Minibinder variants against a Streblomastix strix methylated-DNA--protein-cysteine methyltransferase

The target is methylated-DNA--protein-cysteine methyltransferase from Streblomastix strix, possibly a single domain of it.

Target sequence: MKKYAVFDTPIGKLTAEEDNGSITKLRCVDNSGIIESNTQLFDRLRVWLADYFAGKKSTDNIPVKPSGTEFQLEVWDQLQQIKYGETKTYGEIAKNIAKKRGIDKMSAQAVGQASNRNPIALLIPCHRMVGADGIGGYGHGNSGIESKRTLLKLEGHSNL

Starting binder: QLEKLKEEYFKELRELLEKGPTLEEVRALYEKYKKKGVLGEMDWESFLIAVKMMALAIKIEKERAKKASQ

Predicted complex (target, then binder):
Amino acid sequence: MKKYAVFDTPIGKLTAEEDNGSITKLRCVDNSGIIESNTQLFDRLRVWLADYFAGKKSTDNIPVKPSGTEFQLEVWDQLQQIKYGETKTYGEIAKNIAKKRGIDKMSAQAVGQASNRNPIALLIPCHRMVGADGIGGYGHGNSGIESKRTLLKLEGHSNL
Amino acid sequence: QLEKLKEEYFKELRELLEKGPTLEEVRALYEKYKKKGVLGEMDWESFLIAVKMMALAIKIEKERAKKASQ
Repeated sequence: MKKYAVFDTPIGKLTAEEDNGSITKLRCVDNSGIIESNTQLFDRLRVWLADYFAGKKSTDNIPVKPSGTEFQLEVWDQLQQIKYGETKTYGEIAKNIAKKRGIDKMSAQAVGQASNRNPIALLIPCHRMVGADGIGGYGHGNSGIESKRTLLKLEGHSNL
Repeated sequence: QLEKLKEEYFKELRELLEKGPTLEEVRALYEKYKKKGVLGEMDWESFLIAVKMMALAIKIEKERAKKASQ
């Protein structure tokens, strides 16, 4: 059975969805009428978020299980490998996927579109994927999270 | 370095929150570390939200530690 919690954060209210012991969504959506649950996983997420917005890398590995196409899942897996305080370009992610698939190239635009549909903000750190010439776009798909620039500055990037 | 300043900030924030600070003490912490560039351009309202998140996180940690010791 799916369970929900709402988190007040510096970038807005985030609604979390939990299913079978994994976070399946974390995003800015209308939370009217949501019946919240207290779970051990939501307590872990609360501590994780508190650490993150205090400028600290959390060492807790919060389990995530996003739903999406095989390509979306592959892109989101690549995003999860980008460490706190680091970035990767759209092209670098596309190259990694092409290499793993054994093909010559993968569209950076398609990578960006898949990233924009990230259902689990922060835990799948799509804000850490940037353009070659700068910050690049920050998706507006099913995410209501504020500026990518704000999150990158919190992580220690000063050249934004 | 910024990483060292972030560690100092995190420690000081947690110590302050564990003793039950006044709003004036929280404001002083904000002004101190805002000047040092630690807070990622958070304004006061955003900082208060982050502080409230940390206060709740500390409470959760204390309740878990209390149960583990029983």

Every structure and outcome here is a computed prediction, and none rests on a binding measurement.

1. The starting binder, our initial reference, takes the swaps F10E and M54F. F10, on helix 1, lies against the target's D51, A54 and K56, while M54, on helix 3, rests on the target's A50. Computed binding goes down sharply, and the variant has no reliable docked structure. Glutamate removes a ring and brings negative charge near D51, and phenylalanine may be too bulky beside A50. Either could be responsible.

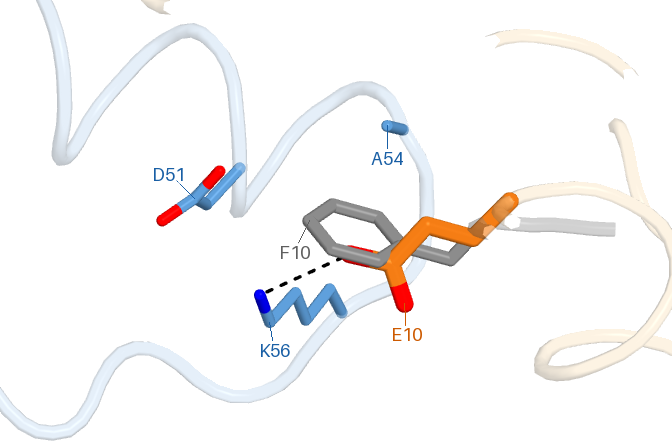
F10E beside target D51, A54 and K56, with the old side chain in gray, the new one in orange and target residues in blue. In every panel, a dashed line is a polar contact in that particular model; only those that persist from model to model count as bonds in the text.

2. L13N on helix 1 comes with I60L on helix 3. L13 only grazes the target's A54, and I60 sits against the target's D43 and R46. The pair is strongly disfavored by the calculation, which cannot place the binder with confidence. Since leucine keeps the nonpolar character of position 60, asparagine may be weakening the binder's own packing, though a shape mismatch at 60 is also possible.

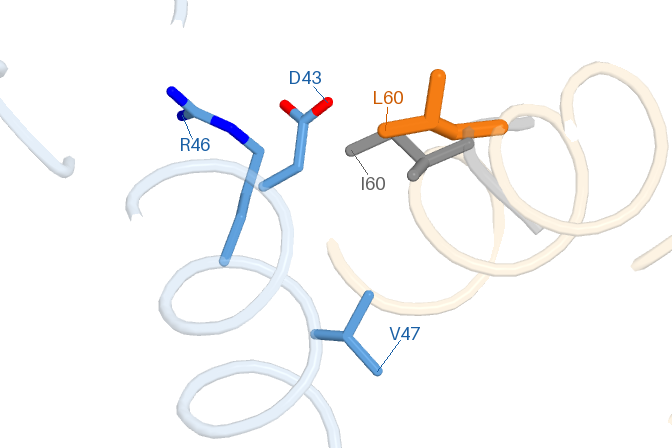
I60L overlaid on the reference pose, near target D43, R46 and V47.

3. This variant combines F10E with L56F. The binder's F10 covers target D51, A54 and K56, and its L56, on helix 3, leans on target R46. These swaps are predicted to impair binding severely, leaving the binding mode uncertain. F10E has now accompanied a large loss with different partners, which casts suspicion on it without clearing L56F.

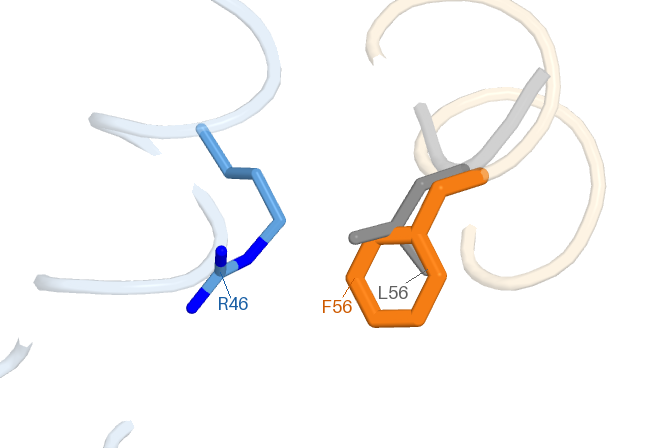
L56F overlaid on the reference pose, next to target R46.

4. Y9F on helix 1 is paired with R64Y on helix 3. Y9 contacts the target's A54, and R64 just brushes the target's R44. Computed binding goes up, and this variant becomes the reference. F9 keeps the A54 contact, while Y64 lies against target Q40 and D43 and hydrogen bonds to D43. Extending the interface with a ring and a hydroxyl, while removing a positive charge near R44, plausibly explains the gain, but Y9F may contribute too.

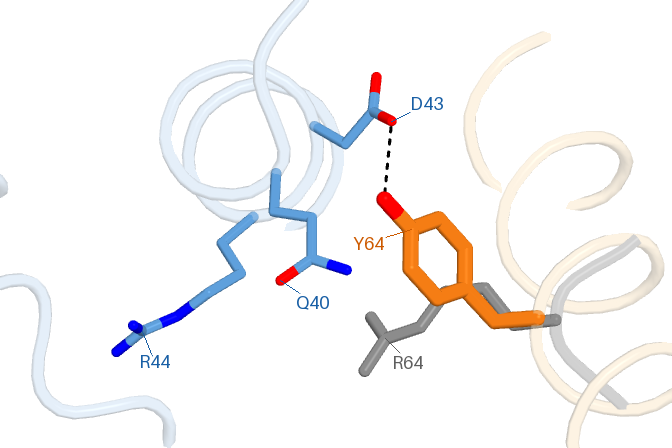
R64Y with target Q40, D43 and R44.

5. The swaps are K6N on helix 1 and I49V on helix 3. K6 hydrogen bonds to the target's Y84 and the backbone of its L154, and I49 sits on the target's D8, T9 and P10. The variant is inferior by the score. N6 makes only glancing contact with target G55, Y84 and L154, without the hydrogen bonds, and V49 keeps T9 and P10 but loses D8. Both replacements are shorter, so lost reach is the likely cost.

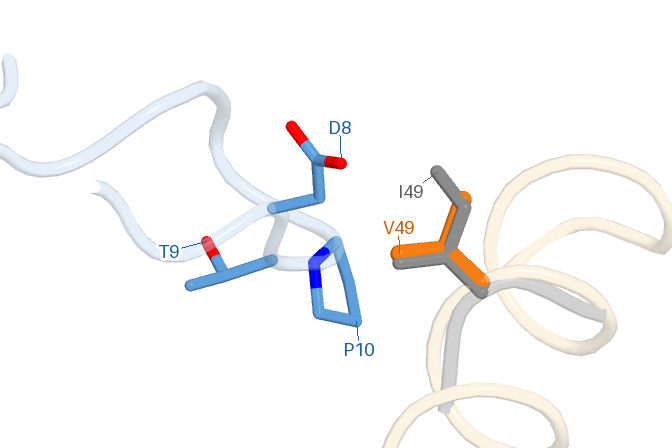
I49V with target D8, T9 and P10.

6. E61K and Y64D both alter helix 3. E61 touches the target's V47 and lies near the like charge of its D51, while Y64 holds target Q40 and D43. Computed binding goes down steeply, and no dependable complex emerges. Lysine should relieve the repulsion with D51, but aspartate gives up the ring and sets a negative charge beside D43, which could outweigh any benefit.

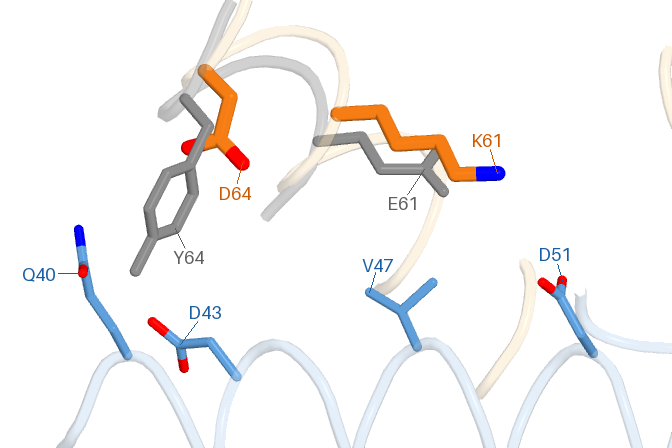
E61K and Y64D with target Q40, D43, V47 and D51.

7. F9W and I60Y put larger side chains on helices 1 and 3. F9 rests on target A54, and I60 fits against target D43, R46 and V47. By the score, the result is far inferior. W9 and the binder's K6 gain hydrogen bonds to the target backbone at A54 and G55, respectively. However, Y60 finds no stable contact, and the binder's E61 and Y64 come away from target V47 and Q40. The tyrosine probably fits poorly and displaces this end of helix 3.

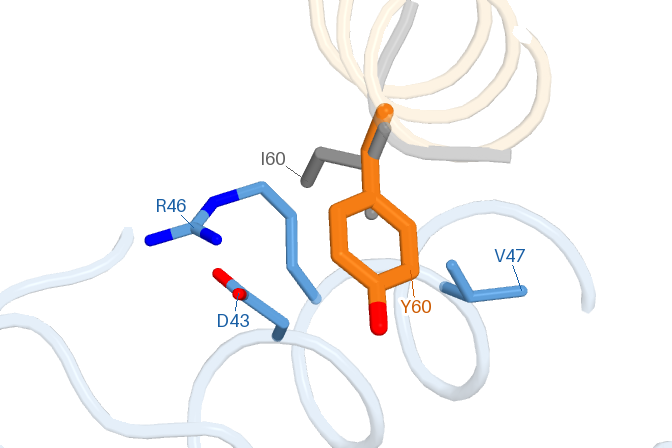
I60Y with target D43, R46 and V47.

8. Helix 3 takes M53T and L56Q. The binder's M53 nestles among target T9, L49, A50 and F53, and its L56 contacts target R46. The calculation heavily disfavors this variant. T53 hydrogen bonds to the backbone of target D8 but retains only A50 of the old contacts. Q56 stays against R46 and adds a hydrogen bond to it. These polar contacts apparently cannot repay the loss of methionine from a largely hydrophobic pocket.

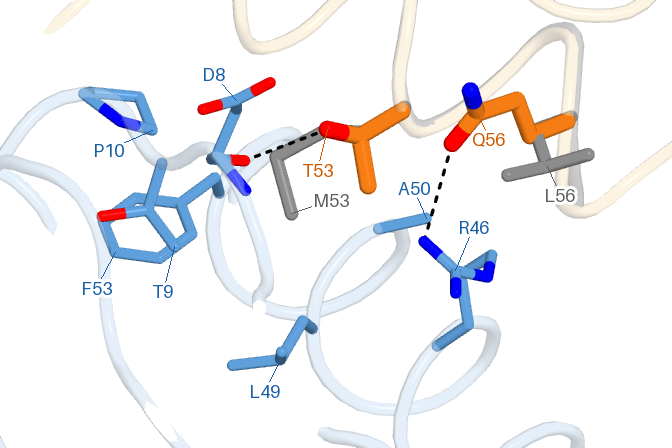
M53T and L56Q with target D8, T9, R46, L49, A50 and F53.

9. F10K and L13F both sit on helix 1, where F10 spans target D51, A54 and K56 and L13 scarcely reaches A54. Together they are predicted to impair binding greatly. F13 now packs against A54, but K10 is left touching only K56, another positive residue. Losing the ring and pairing like charges is a likely cause, although F13 could also crowd the binder's core.

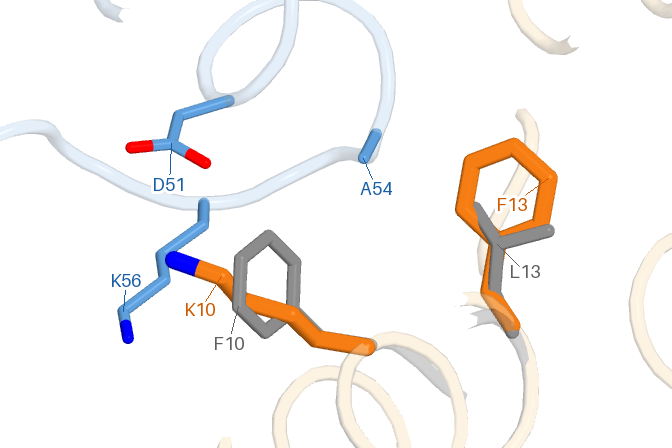
F10K and L13F with target D51, A54 and K56.

10. This variant carries F9M and M53I. The binder's F9 touches target A54, and its M53 occupies the pocket of target T9, L49, A50 and F53. Computed binding goes down a long way, with no trustworthy placement of the binder. Both replacements are hydrophobic, so shape may matter: isoleucine branches near the backbone and lacks methionine's flexible reach. The ring lost at position 9 is another candidate.

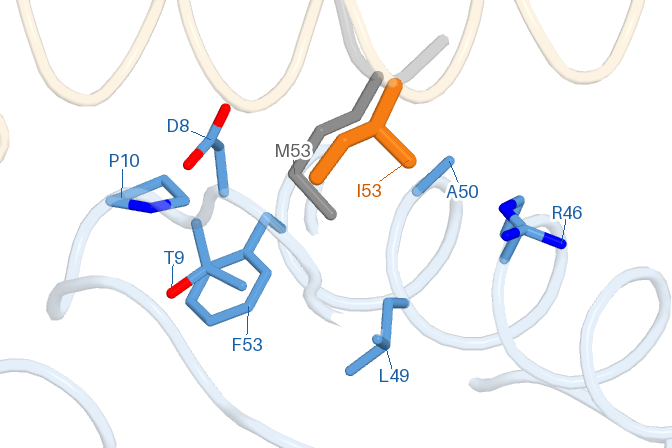
M53I overlaid on the reference pose, among target residues including T9, L49, A50 and F53.

11. F9Y restores the starting residue at the contact with target A54, and M53Q replaces the binder's methionine among target T9, L49, A50 and F53. The variant is much inferior by the score. Y9 still touches A54, whereas Q53 abandons the pocket for target D8. Since the starting binder accommodates Y9, glutamine is the stronger suspect. It is about as long as methionine but probably too polar for this site.

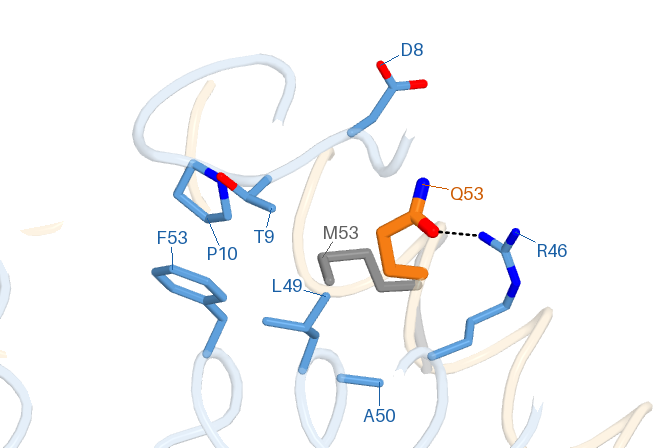
M53Q with target D8, T9, L49, A50 and F53.

12. K6G and Y64E alter opposite ends of the interface. K6 hydrogen bonds to target Y84 and L154, and Y64 engages target Q40 and D43. The swaps are strongly disfavored by the calculation, and the docking is unresolved. Glycine cannot make lysine's side-chain bonds and tends to loosen helices. Glutamate, like aspartate before it, would face the negative D43.

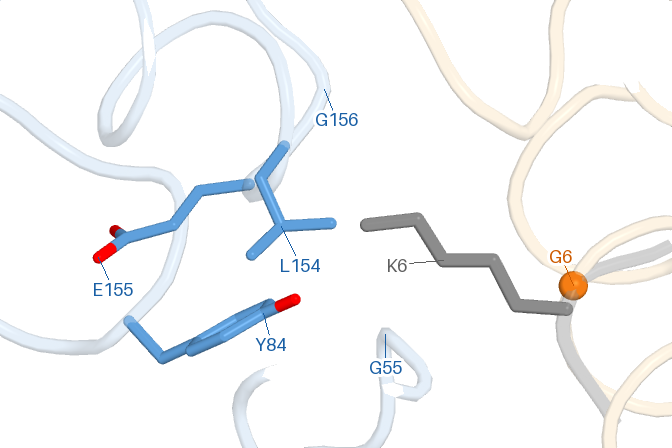
K6G overlaid on the reference pose, near target G55, Y84, L154, E155 and G156.

13. F10L and Y64Q replace the binder's rings against target D51, A54 and K56 and against target Q40 and D43, respectively. Computed binding goes down. L10 keeps A54 and K56 but loses D51, and Q64 hardly reaches D43, though the binder's K6 picks up target G55. The loss is smaller than in variants with charged residues at these positions, suggesting that neutral replacements are better tolerated but cover less surface than the rings.

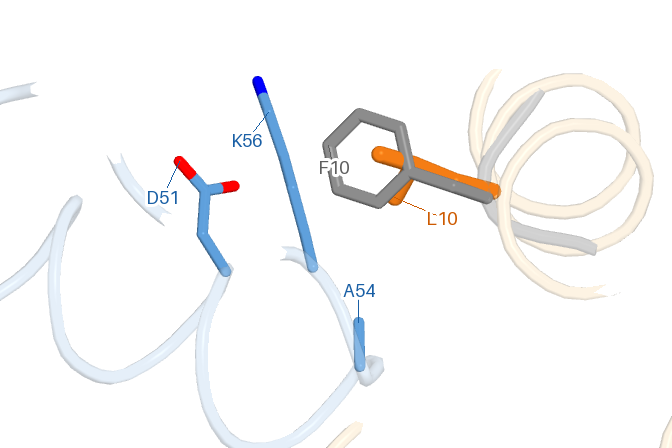
F10L with target D51, A54 and K56.

14. F10Y on helix 1 comes with A50L on helix 3. The binder's F10 lies on target D51, A54 and K56, and its A50 touches target F53. The pair is predicted to improve binding and becomes the reference. Y10 keeps the ring's contacts and adds a hydrogen bond to D51, while L50 reaches both F53 and A54. Elsewhere, the binder's K6 gains a hydrogen bond to the backbone of target E155, and its I49 loses target P10. The added hydroxyl and fuller hydrophobic packing may both help.

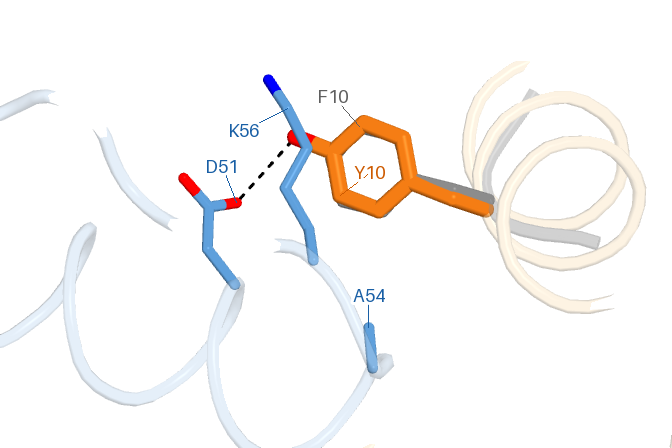
F10Y with target D51, A54 and K56.

15. The swaps are L50M and E61S, both on helix 3. L50 covers target F53 and A54, and E61 rests on target V47, close to D51. By the score this variant is far inferior, and it yields no convincing complex. Serine removes a possible repulsion, but it is also short and a weaker helix former, so it might cost packing or stability. Methionine's share in the loss cannot be read from this pair.

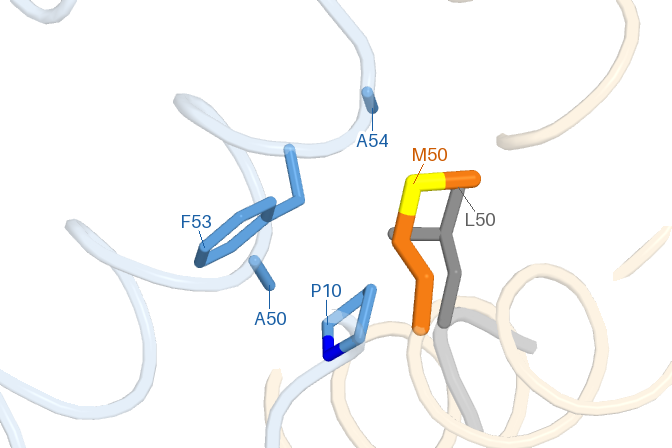
L50M overlaid on the reference pose, near target P10, A50, F53 and A54.

16. Here L50M is paired with L2R on helix 1. L2 touches target G156, and L50 contacts target F53 and A54. Computed binding is essentially unchanged, so the reference stays. R2 and M50 each keep the old contacts. Methionine thus seems acceptable at position 50, which points toward E61S in the previous variant, unless R2 is masking a cost here.

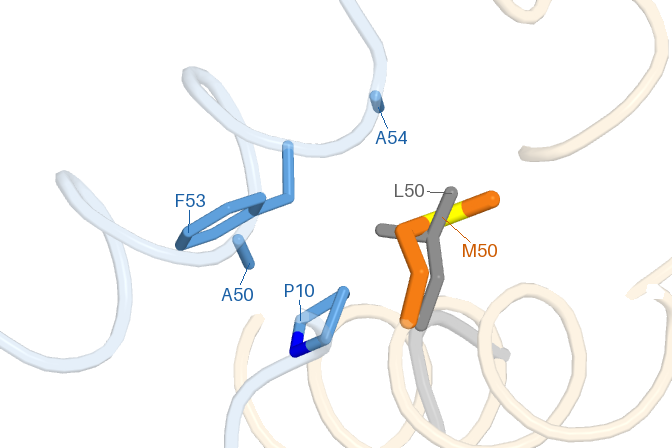
L50M with target P10, A50, F53 and A54.

17. F9Y is combined with L56W. The binder's F9 meets target A54, and its L56 meets target R46. These swaps are predicted to impair binding badly, and the binder's position is uncertain. Y9 is compatible with docking in the starting design, so tryptophan is the likelier problem. Together with the L56F variant, this hints that there is little room for a ring beside R46.

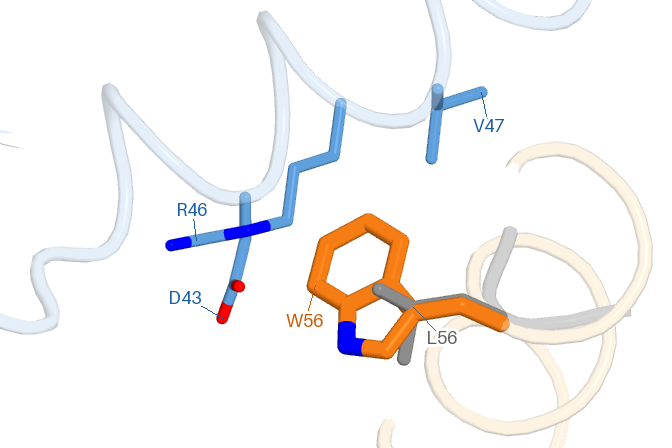
L56W overlaid on the reference pose, near target D43, R46 and V47.

18. F9H and L50Y change neighboring contacts, since both old residues touch target A54 and L50 also touches target F53. The calculation disfavors the variant by a wide margin and offers no reliable arrangement of the chains. Tyrosine may overfill a space that accepts leucine or methionine, and histidine makes a nonpolar contact more polar.

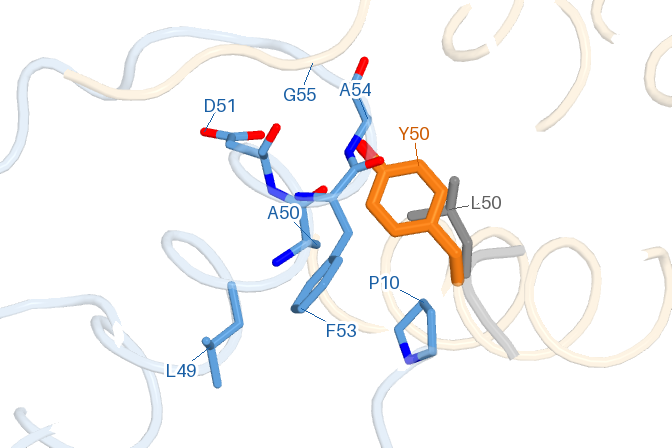
L50Y overlaid on the reference pose, among target residues including A50, F53 and A54.

19. F9V comes with E61L. F9 lies on target A54, and E61 on target V47, near D51. Computed binding goes down sharply, without a credible docked structure. Leucine would seem to suit V47, so the old contacts offer no clear explanation on that side. Valine at 9 may leave a gap or weaken helix 1.

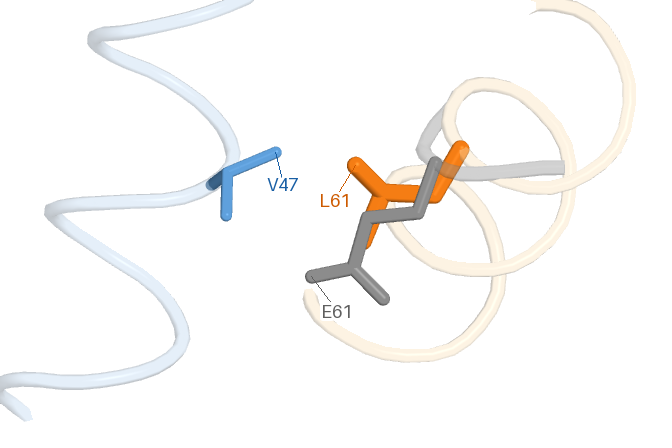
E61L overlaid on the reference pose, next to target V47.

The best design overall is variant 14, carrying Y9F, F10Y, A50L and R64Y. It is superior to the starting binder by the score, and its interface is predicted with confidence.

Final binder: QLEKLKEEFYKELRELLEKGPTLEEVRALYEKYKKKGVLGEMDWESFLILVKMMALAIKIEKEYAKKASQ

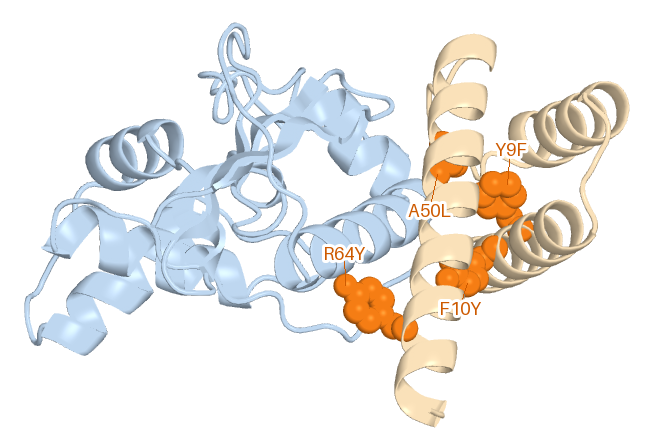
The final complex, with the target in pale blue, the binder in pale orange and side chains that differ from the start as orange spheres.

The predictions favor a hydrophobic center flanked by rings and hydrogen bonds. In the center, binder position 53 appears to need methionine's long, unbranched, nonpolar chain against target T9, L49 and A50. Leucine or methionine at 50 and phenylalanine at 9 cover the target's F53 and A54 patch. Isoleucine at 49 and 60 and leucine at 56 supply medium-sized packing against target D8 and T9 and around R46.

On the flanks, the predictions favor tyrosines at binder positions 10 and 64, each packing on a target aspartate (D51 and D43) and hydrogen bonding to it. Lysine at 6 reaches target Y84 and the backbone of L154 and E155. The binder's E41, never varied, keeps a salt bridge with target K153.

The calculation argues against charges at binder positions 10 and 64, polar or branched residues at 53, rings at 50, 56 and 60, and short side chains at 6. Every variant replacing the binder's E61 also fares poorly, despite the nearby target D51. Because all swaps come in pairs, these preferences remain inferences, strongest where several variants agree.